# Editing a minibinder against a DUF5615 domain-containing protein

The binder covers a patch of its target, a DUF5615 domain-containing protein, where a helix lies beside the last strand of the chain. The strand offers backbone groups for hydrogen bonding, and the surrounding surface mixes nonpolar side chains with charged and polar ones.

Target sequence: MRILLDAQLPRSLVRPLQALGCDVLHTLDLPAGNRSSDQMISAIADHDQRVVFSKDADFVRSHLLRGTPARLLIVTTGNIGNPDPTALLLRALPELIHLFESHVLIELSRKALVIRL

Starting minibinder, 66 residues: DPIRFEFINGIPAVVATDARLARRVVEELNRFARKKGVVASEVAAGRAPISPREFVRQFLEWYRRR

Folding the sequences together gives this model.
Amino acid sequence: MRILLDAQLPRSLVRPLQALGCDVLHTLDLPAGNRSSDQMISAIADHDQRVVFSKDADFVRSHLLRGTPARLLIVTTGNIGNPDPTALLLRALPELIHLFESHVLIELSRKALVIRL
Amino acid sequence: DPIRFEFINGIPAVVATDARLARRVVEELNRFARKKGVVASEVAAGRAPISPREFVRQFLEWYRRR
């Protein structure tokens, strides 16, 4: 699976995701780096056929209203005293790879996986 | 309940507490869709001759008998 990580997700995710066989870019490694807008991130991901991974629910709104990013994972881990999302995401990743073959909008939290058909 | 269907703005979603179970159910859903001669995403989008709610109802009946 080809992935574009939003800046709110840690760069430390890149190597573990690569070890699981993914082609991974992080937003901080893009030409615009920290200046990359959500629209820019979505356009790059769609051009490169990448799934956007983000914590920002604004991507869901863009996906539903404008169809971009074309494929989206939203990760919800909460804000207060939380461990980073790494363990949650890596545990689900084998299934996410298969799910994104035929699905385009998935939400992952500690409570549930939500697959919008 | 480890698995359920929810309708979010009229669009069906699979909600599961376990990613492996979610994947299995979605694979069975896609298999059921193929047997019906439809595509699950097209049904969800309202572009198929069966409504999303009726499709989910028929799938759950079929799935429970397995």

The binder's second strand pairs with the target's backbone, with P12, V14 and A16 hydrogen-bonding to target L117, I115 and L113, respectively. Its first helix rests against target A92, E95, H98 and L99.

Every structure and binding effect described here is computed rather than measured. Each step edits the current lead, meaning the best design so far, and is compared with it. All edits are in the binder.

## Step 1: I11L

Should we expect I11L to boost binding? No, expect a decline. I11, on the second strand, only grazes target L117, and leucine keeps no lasting contact with the target. So faint a contact explains little, though isoleucine's greater preference for strands may play a part. The starting design remains the current lead.

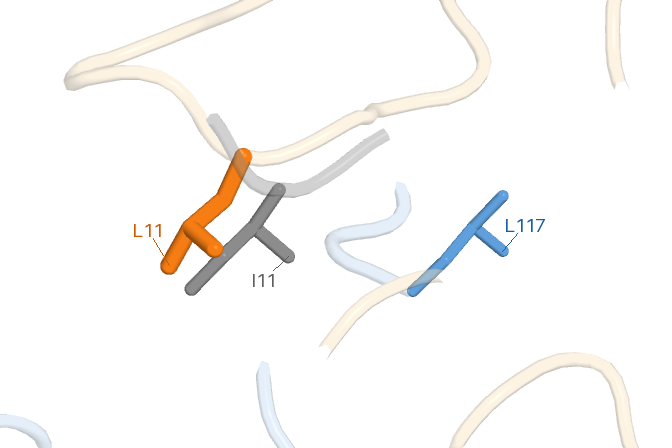
I11L beside target L117, with the old side chain in gray, the new one in orange and the target in blue. Here and below, any dashes link polar atoms that lie close in one sampled model; some don't hold up in repeat predictions, and the text doesn't count them.

## Step 2: V14L

Is predicted binding gained or reduced with V14L? Gained, by a wide margin. This second-strand position keeps its backbone hydrogen bond with target I115, while its side chain shifts from resting on target L117 to resting on I115. Elsewhere, binder F5 settles against target L117, and binder V26 loses touch with target I115.

Leucine is a carbon longer than valine and plausibly fills the nonpolar space beside the paired strands better. V14L is carried forward in the current lead.

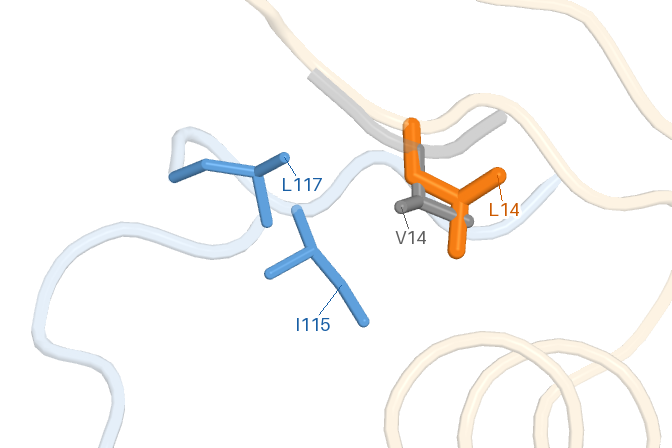
V14L with target I115 and L117.

## Step 3: L14W

Does L14W reduce the binder's predicted affinity for the target? Yes, sharply. Tryptophan keeps the backbone bond to target I115 but gives up leucine's packing there. Binder A19 and L29 part from target A92 and L117, respectively, while binder I11 meets target L64 and R116, and binder N30 hydrogen-bonds to target S102. Such scattered changes suggest that the ring is too large and shifts the whole binder. L14 stays.

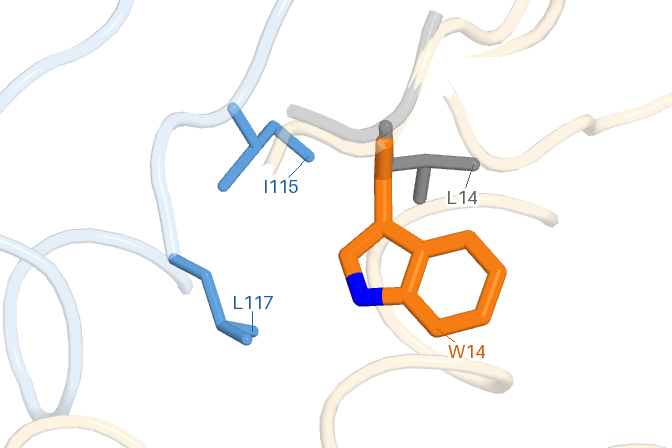
L14W with target I115 and L117.

## Step 4: L14V/A16F/A19V

Is L14V/A16F/A19V likely to strengthen binding? No, a steep decline is expected. In the current lead, L14 lies against target I115, A16 bonds to the backbone of target L113, and A19 in the first helix sits against target A92 and E95. The variant cannot be placed reliably on the target.

Reversing step 2 is presumably costly, but the starting design docks with V14, so crowding at position 16 or 19 may add to the loss. The edits are dropped.

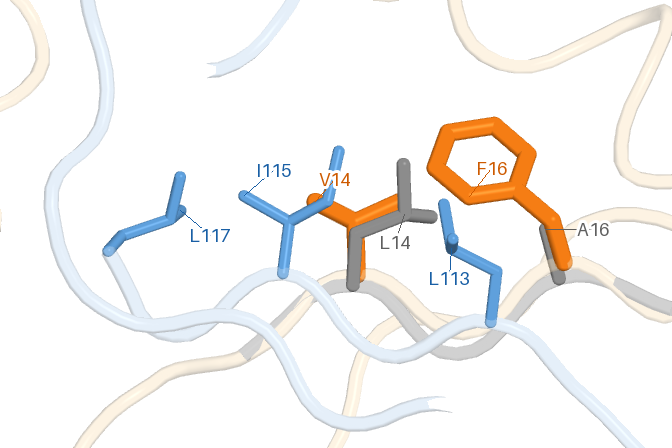
L14V and A16F with target L113, I115 and L117.

## Step 5: R20Y

Does modelled binding rise or fall with R20Y? Neither; it is about the same. R20, in the first helix, leans on target E95, and tyrosine does likewise. In the current lead this contact is packing rather than a salt bridge, which may be why the positive charge can be spared. R20 is retained.

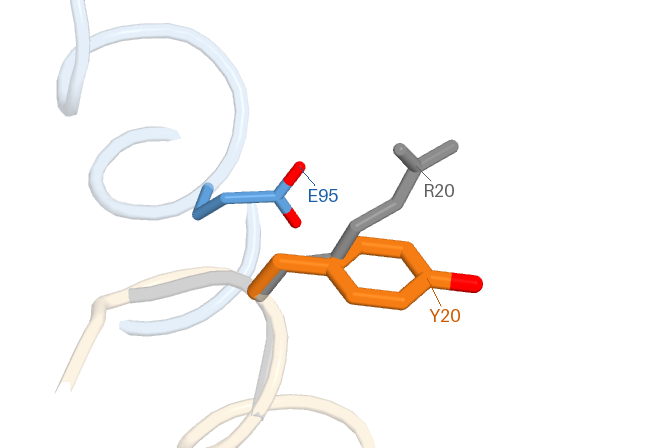
R20Y beside target E95.

## Step 6: A16V

Does A16V lower the computed affinity? No, it leaves it roughly as is. The backbone hydrogen bond with target L113 survives. In the binder's first helix, A19 and R20 lose their packing on the target helix, while R23 gains a backbone hydrogen bond with target E95. Valine suits strands, and its modest extra bulk seems to be absorbed by a small adjustment. The current lead keeps A16.

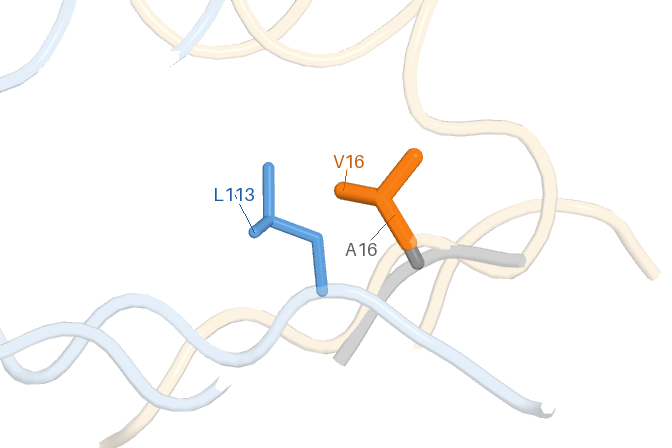
A16V beside target L113.

## Step 7: F5R/A19Y/R20K

Should we expect a boost from F5R/A19Y/R20K? No, expect binding to fall a long way. Beforehand, F5 on the first strand covers target L117, A19 meets target A92 and E95, and R20 also touches that glutamate. Afterward, no dependable bound arrangement emerges. Arginine may be a poor partner for a leucine, and tyrosine may not fit between the helices, but neither edit is tested alone. The current lead stands.

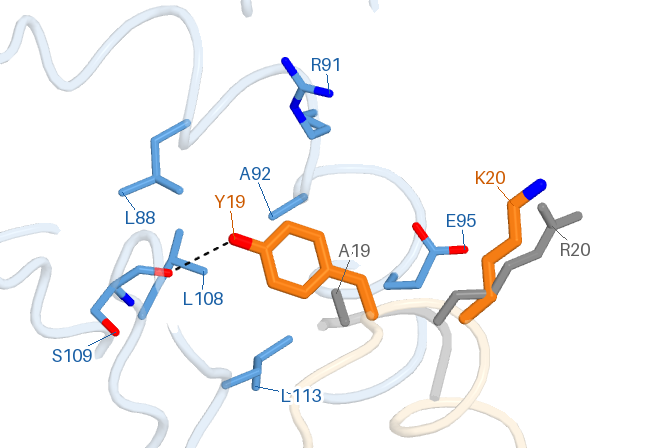
A19Y and R20K amid target residues including R91, A92, E95 and L113.

## Step 8: I11R

Is binding predicted to be gained or reduced with I11R? Gained. Where isoleucine only brushes target L117, arginine makes a hydrogen bond to that residue's backbone. L117 ends the target sequence, and a long side chain that donates hydrogen bonds seems better suited to its backbone oxygens than isoleucine or the leucine of step 1. The current lead now carries I11R/V14L.

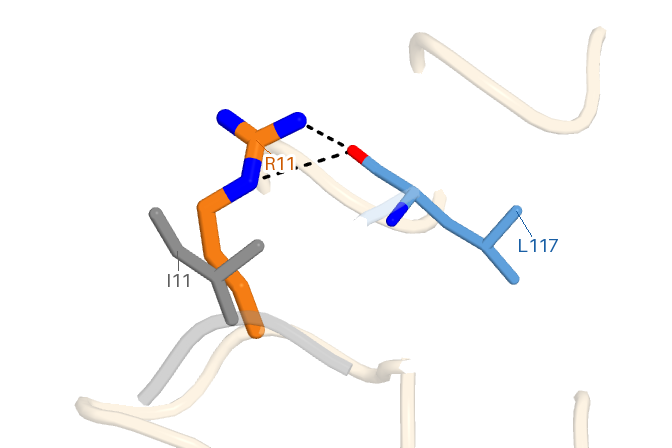
I11R beside target L117.

## Step 9: R11F/V15F/R23Y

Does R11F/V15F/R23Y reduce predicted affinity? Yes, greatly. In the current lead, R11 bonds to target L117, V15 on the second strand lies against target V114, and R23 in the first helix forms a salt bridge with target E95 while hydrogen-bonding to and resting on target H98.

The variant's position on the target is uncertain. Lost polar contacts and added aromatic bulk are both plausible causes, and this step cannot separate them. None of the edits is kept.

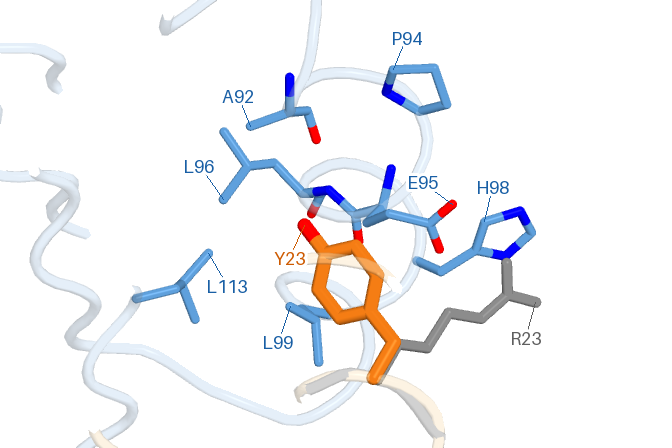
R23Y, with the variant laid onto the earlier design's pose, near target residues including E95, H98 and L99.

## Step 10: A22F

Should A22F be expected to improve binding? No, a large decline is predicted. A22 faces the target strand from the first helix, lightly touching target L113 and I115. With phenylalanine there, the binder finds no convincing seat. A light contact need not mean spare room: the ring probably wedges the helix away from the target. A22 stays.

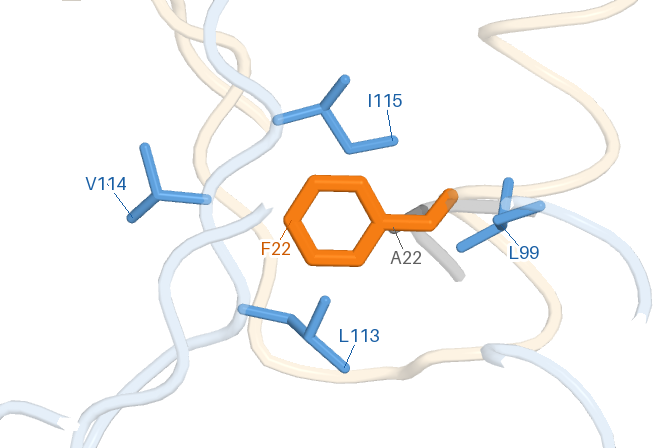
A22F with target L99, L113, V114 and I115.

## Step 11: R20H/R23K/V26L

Is computed binding gained or reduced with R20H/R23K/V26L? Reduced. All three edits lie in the first helix. H20 still rests on target E95, and L26 adds target I115 to valine's contact with target H103. K23 preserves the salt bridge to target E95 and the packing on target H98, but loses arginine's hydrogen bond to that histidine. The missing bond is a reasonable suspect, although the other edits could contribute. The current lead is unchanged.

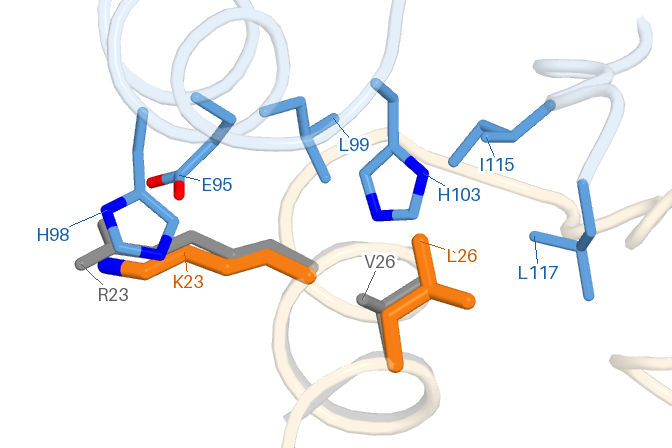
R23K and V26L with target residues including E95, H98, H103 and I115.

## Step 12: R4H/T17P/A44F

Does R4H/T17P/A44F weaken the modelled affinity? No, it stays about level. Position 4, on the first strand, has no stable target contact with either residue. In the loop, T17 skims target K111 and A112, and proline also skims target L113. Position 44, in the second helix, meets target L117 as either alanine or phenylalanine. These sites appear tolerant, unless opposing effects cancel. The edits are not carried forward.

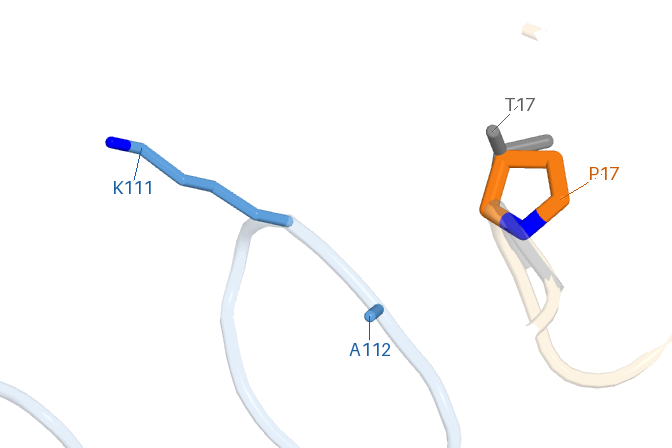
T17P with target K111 and A112.

## Step 13: P12D/A16F/L29V

Should we expect P12D/A16F/L29V to boost binding? No, expect a severe drop. In the current lead, P12 and the first helix's L29 both press against target L117, while P12 and A16 take part in the backbone pairing. The variant yields no trustworthy complex.

Aspartate and the shorter valine may remove nonpolar cover from target L117. A16F also appears in the poorly ranked variant of step 4, but neither step isolates it. The current lead holds.

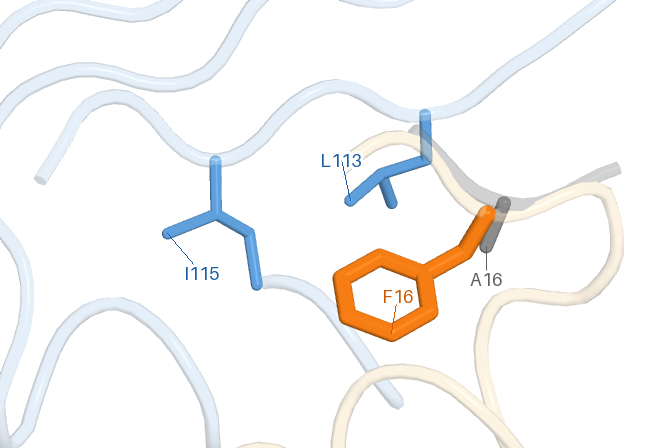
A16F with target L113 and I115.

## Step 14: I8D

Does predicted binding go up or down with I8D? Neither; it is essentially unchanged. On the first strand, I8 lies against target R116, and aspartate replaces that packing with a salt bridge. Charged groups give up favorable contact with water when they pair, so the exchange may be roughly even. The edit is not adopted at this step.

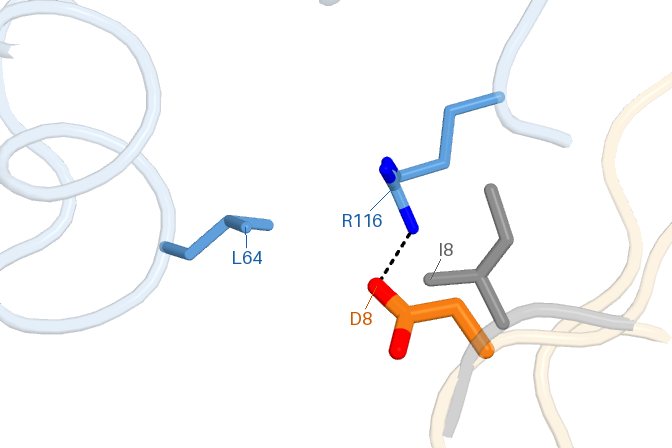
I8D with target L64 and R116.

## Step 15: A13E/D18L/A19K

Does A13E/D18L/A19K reduce the expected affinity? Yes, by a great deal. Before the edits, A13 on the second strand touches target R116, loop residue D18 grazes target L113, and A19 sits against target A92 and E95. Glutamate and lysine look like good charge partners for target R116 and E95, yet no reliable binding mode results. The longer side chains may lack room, or losing D18 may unsettle the start of the binder's helix. All three edits are set aside.

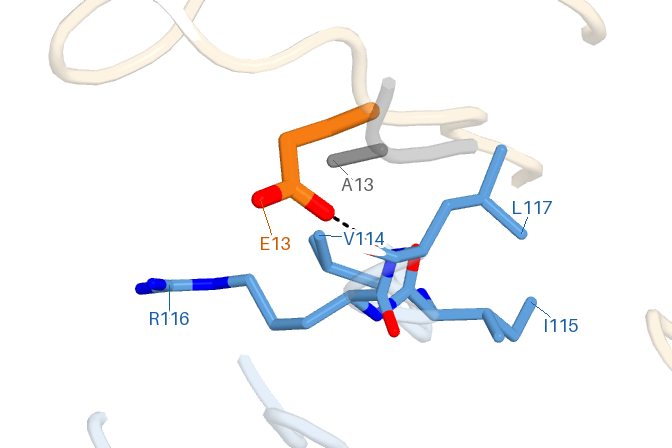
A13E with target V114, I115, R116 and L117.

## Step 16: R20F/A22T/A44V

Is R20F/A22T/A44V likely to boost binding? No, a large loss is predicted. F20 and V44 keep their predecessors' contacts with target E95 and L117, respectively. T22 presses on target L99, L113 and I115, where alanine only brushes the latter two.

Positions 20 and 44 accept other residues in steps 5 and 12, so suspicion falls on A22T, without proof. Threonine may crowd this nonpolar patch or bury an unpartnered hydroxyl in it. The current lead stays.

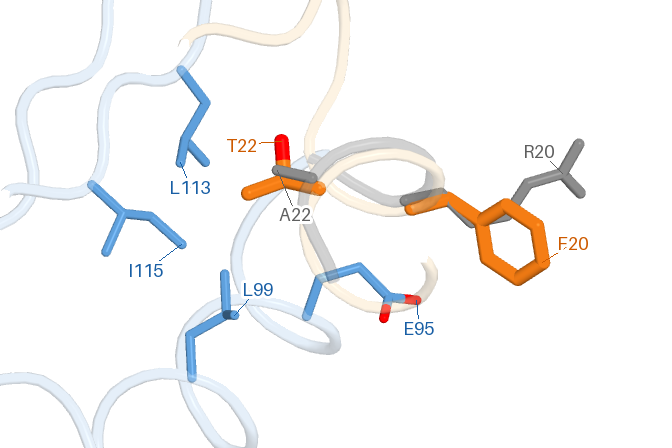
A22T and R20F with target E95, L99, L113 and I115.

## Step 17: I8D/A13S/R66Q

Is modelled binding gained or reduced with I8D/A13S/R66Q? Gained. I8 and A13 both rest on target R116 beforehand. Now D8 has no persistent target contact, and S13 lightly touches the target from V114 to L117. Binder R11 takes over the packing on target R116, despite their like charges. Position 66, at the binder's end, makes no regular contact either way.

These contacts do not readily explain the gain, and no single edit can be credited; I8D alone is neutral in step 14. All three enter the current lead.

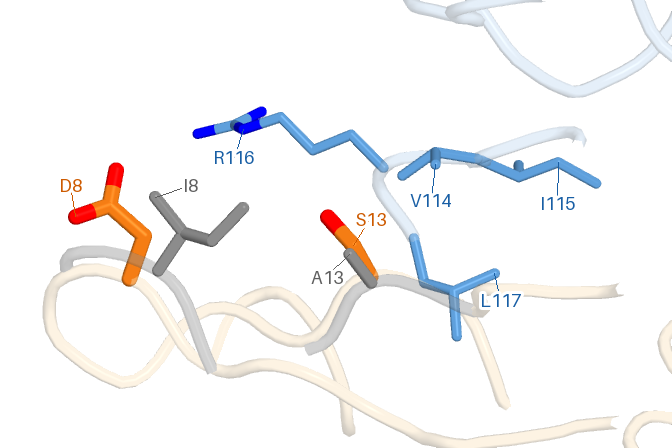
A13S and I8D with target V114, I115, R116 and L117.

## Step 18: A16S

Does A16S reduce the binder's predicted affinity? Yes, it does. The backbone hydrogen bond with target L113 remains, so the contacts show no clear cause. Since valine is tolerated in step 6, the position may prefer a compact nonpolar side chain to a hydroxyl. A16 is retained.

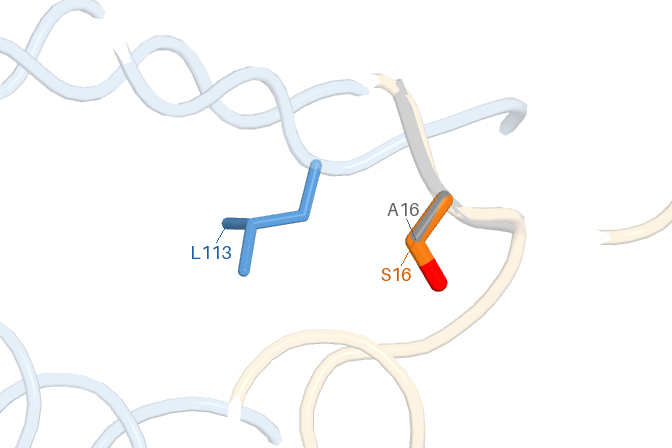
A16S beside target L113.

## The best design of the series

The design from step 17 ranks highest, carrying I8D/I11R/A13S/V14L/R66Q. Its predicted binding is far better than the start's, and its interface is modelled with confidence.

Final sequence: DPIRFEFDNGRPSLVATDARLARRVVEELNRFARKKGVVASEVAAGRAPISPREFVRQFLEWYRRQ

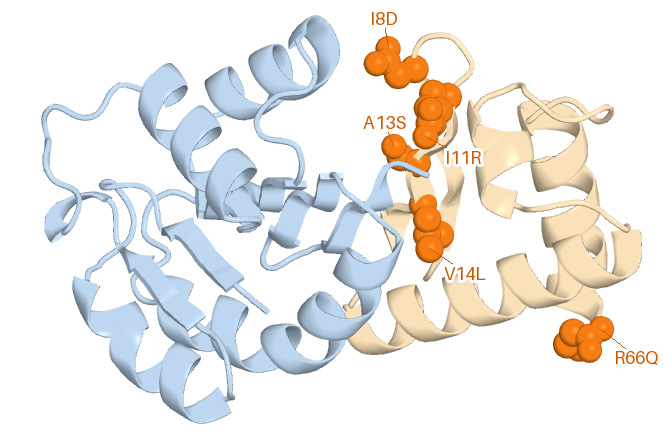
The whole final complex, with the target in pale blue, the binder in pale orange and the side chains that differ from the start as orange spheres.

## What this target wants from a binder

The predictions favor a strand paired with target L113, I115 and L117 through binder positions 16, 14 and 12. Leucine does much better at 14 than valine or tryptophan, alanine or valine suits 16, and V15 supplies packing on target V114. Around target L117, the favored design places nonpolar F5, P12, L29 and A44, with arginine at 11 reaching the backbone.

In the binder's first helix, the predictions favor alanine at 22. On less direct evidence, they also favor alanine at 19 and arginine at 23, which engages both target E95 and H98. Positions 8, 20 and 44 appear more forgiving.

They argue against large rings at 14 and 22 and against serine at 16. Judging only from combined edits, phenylalanine at 16, threonine at 22 and larger residues at 19 are also best avoided.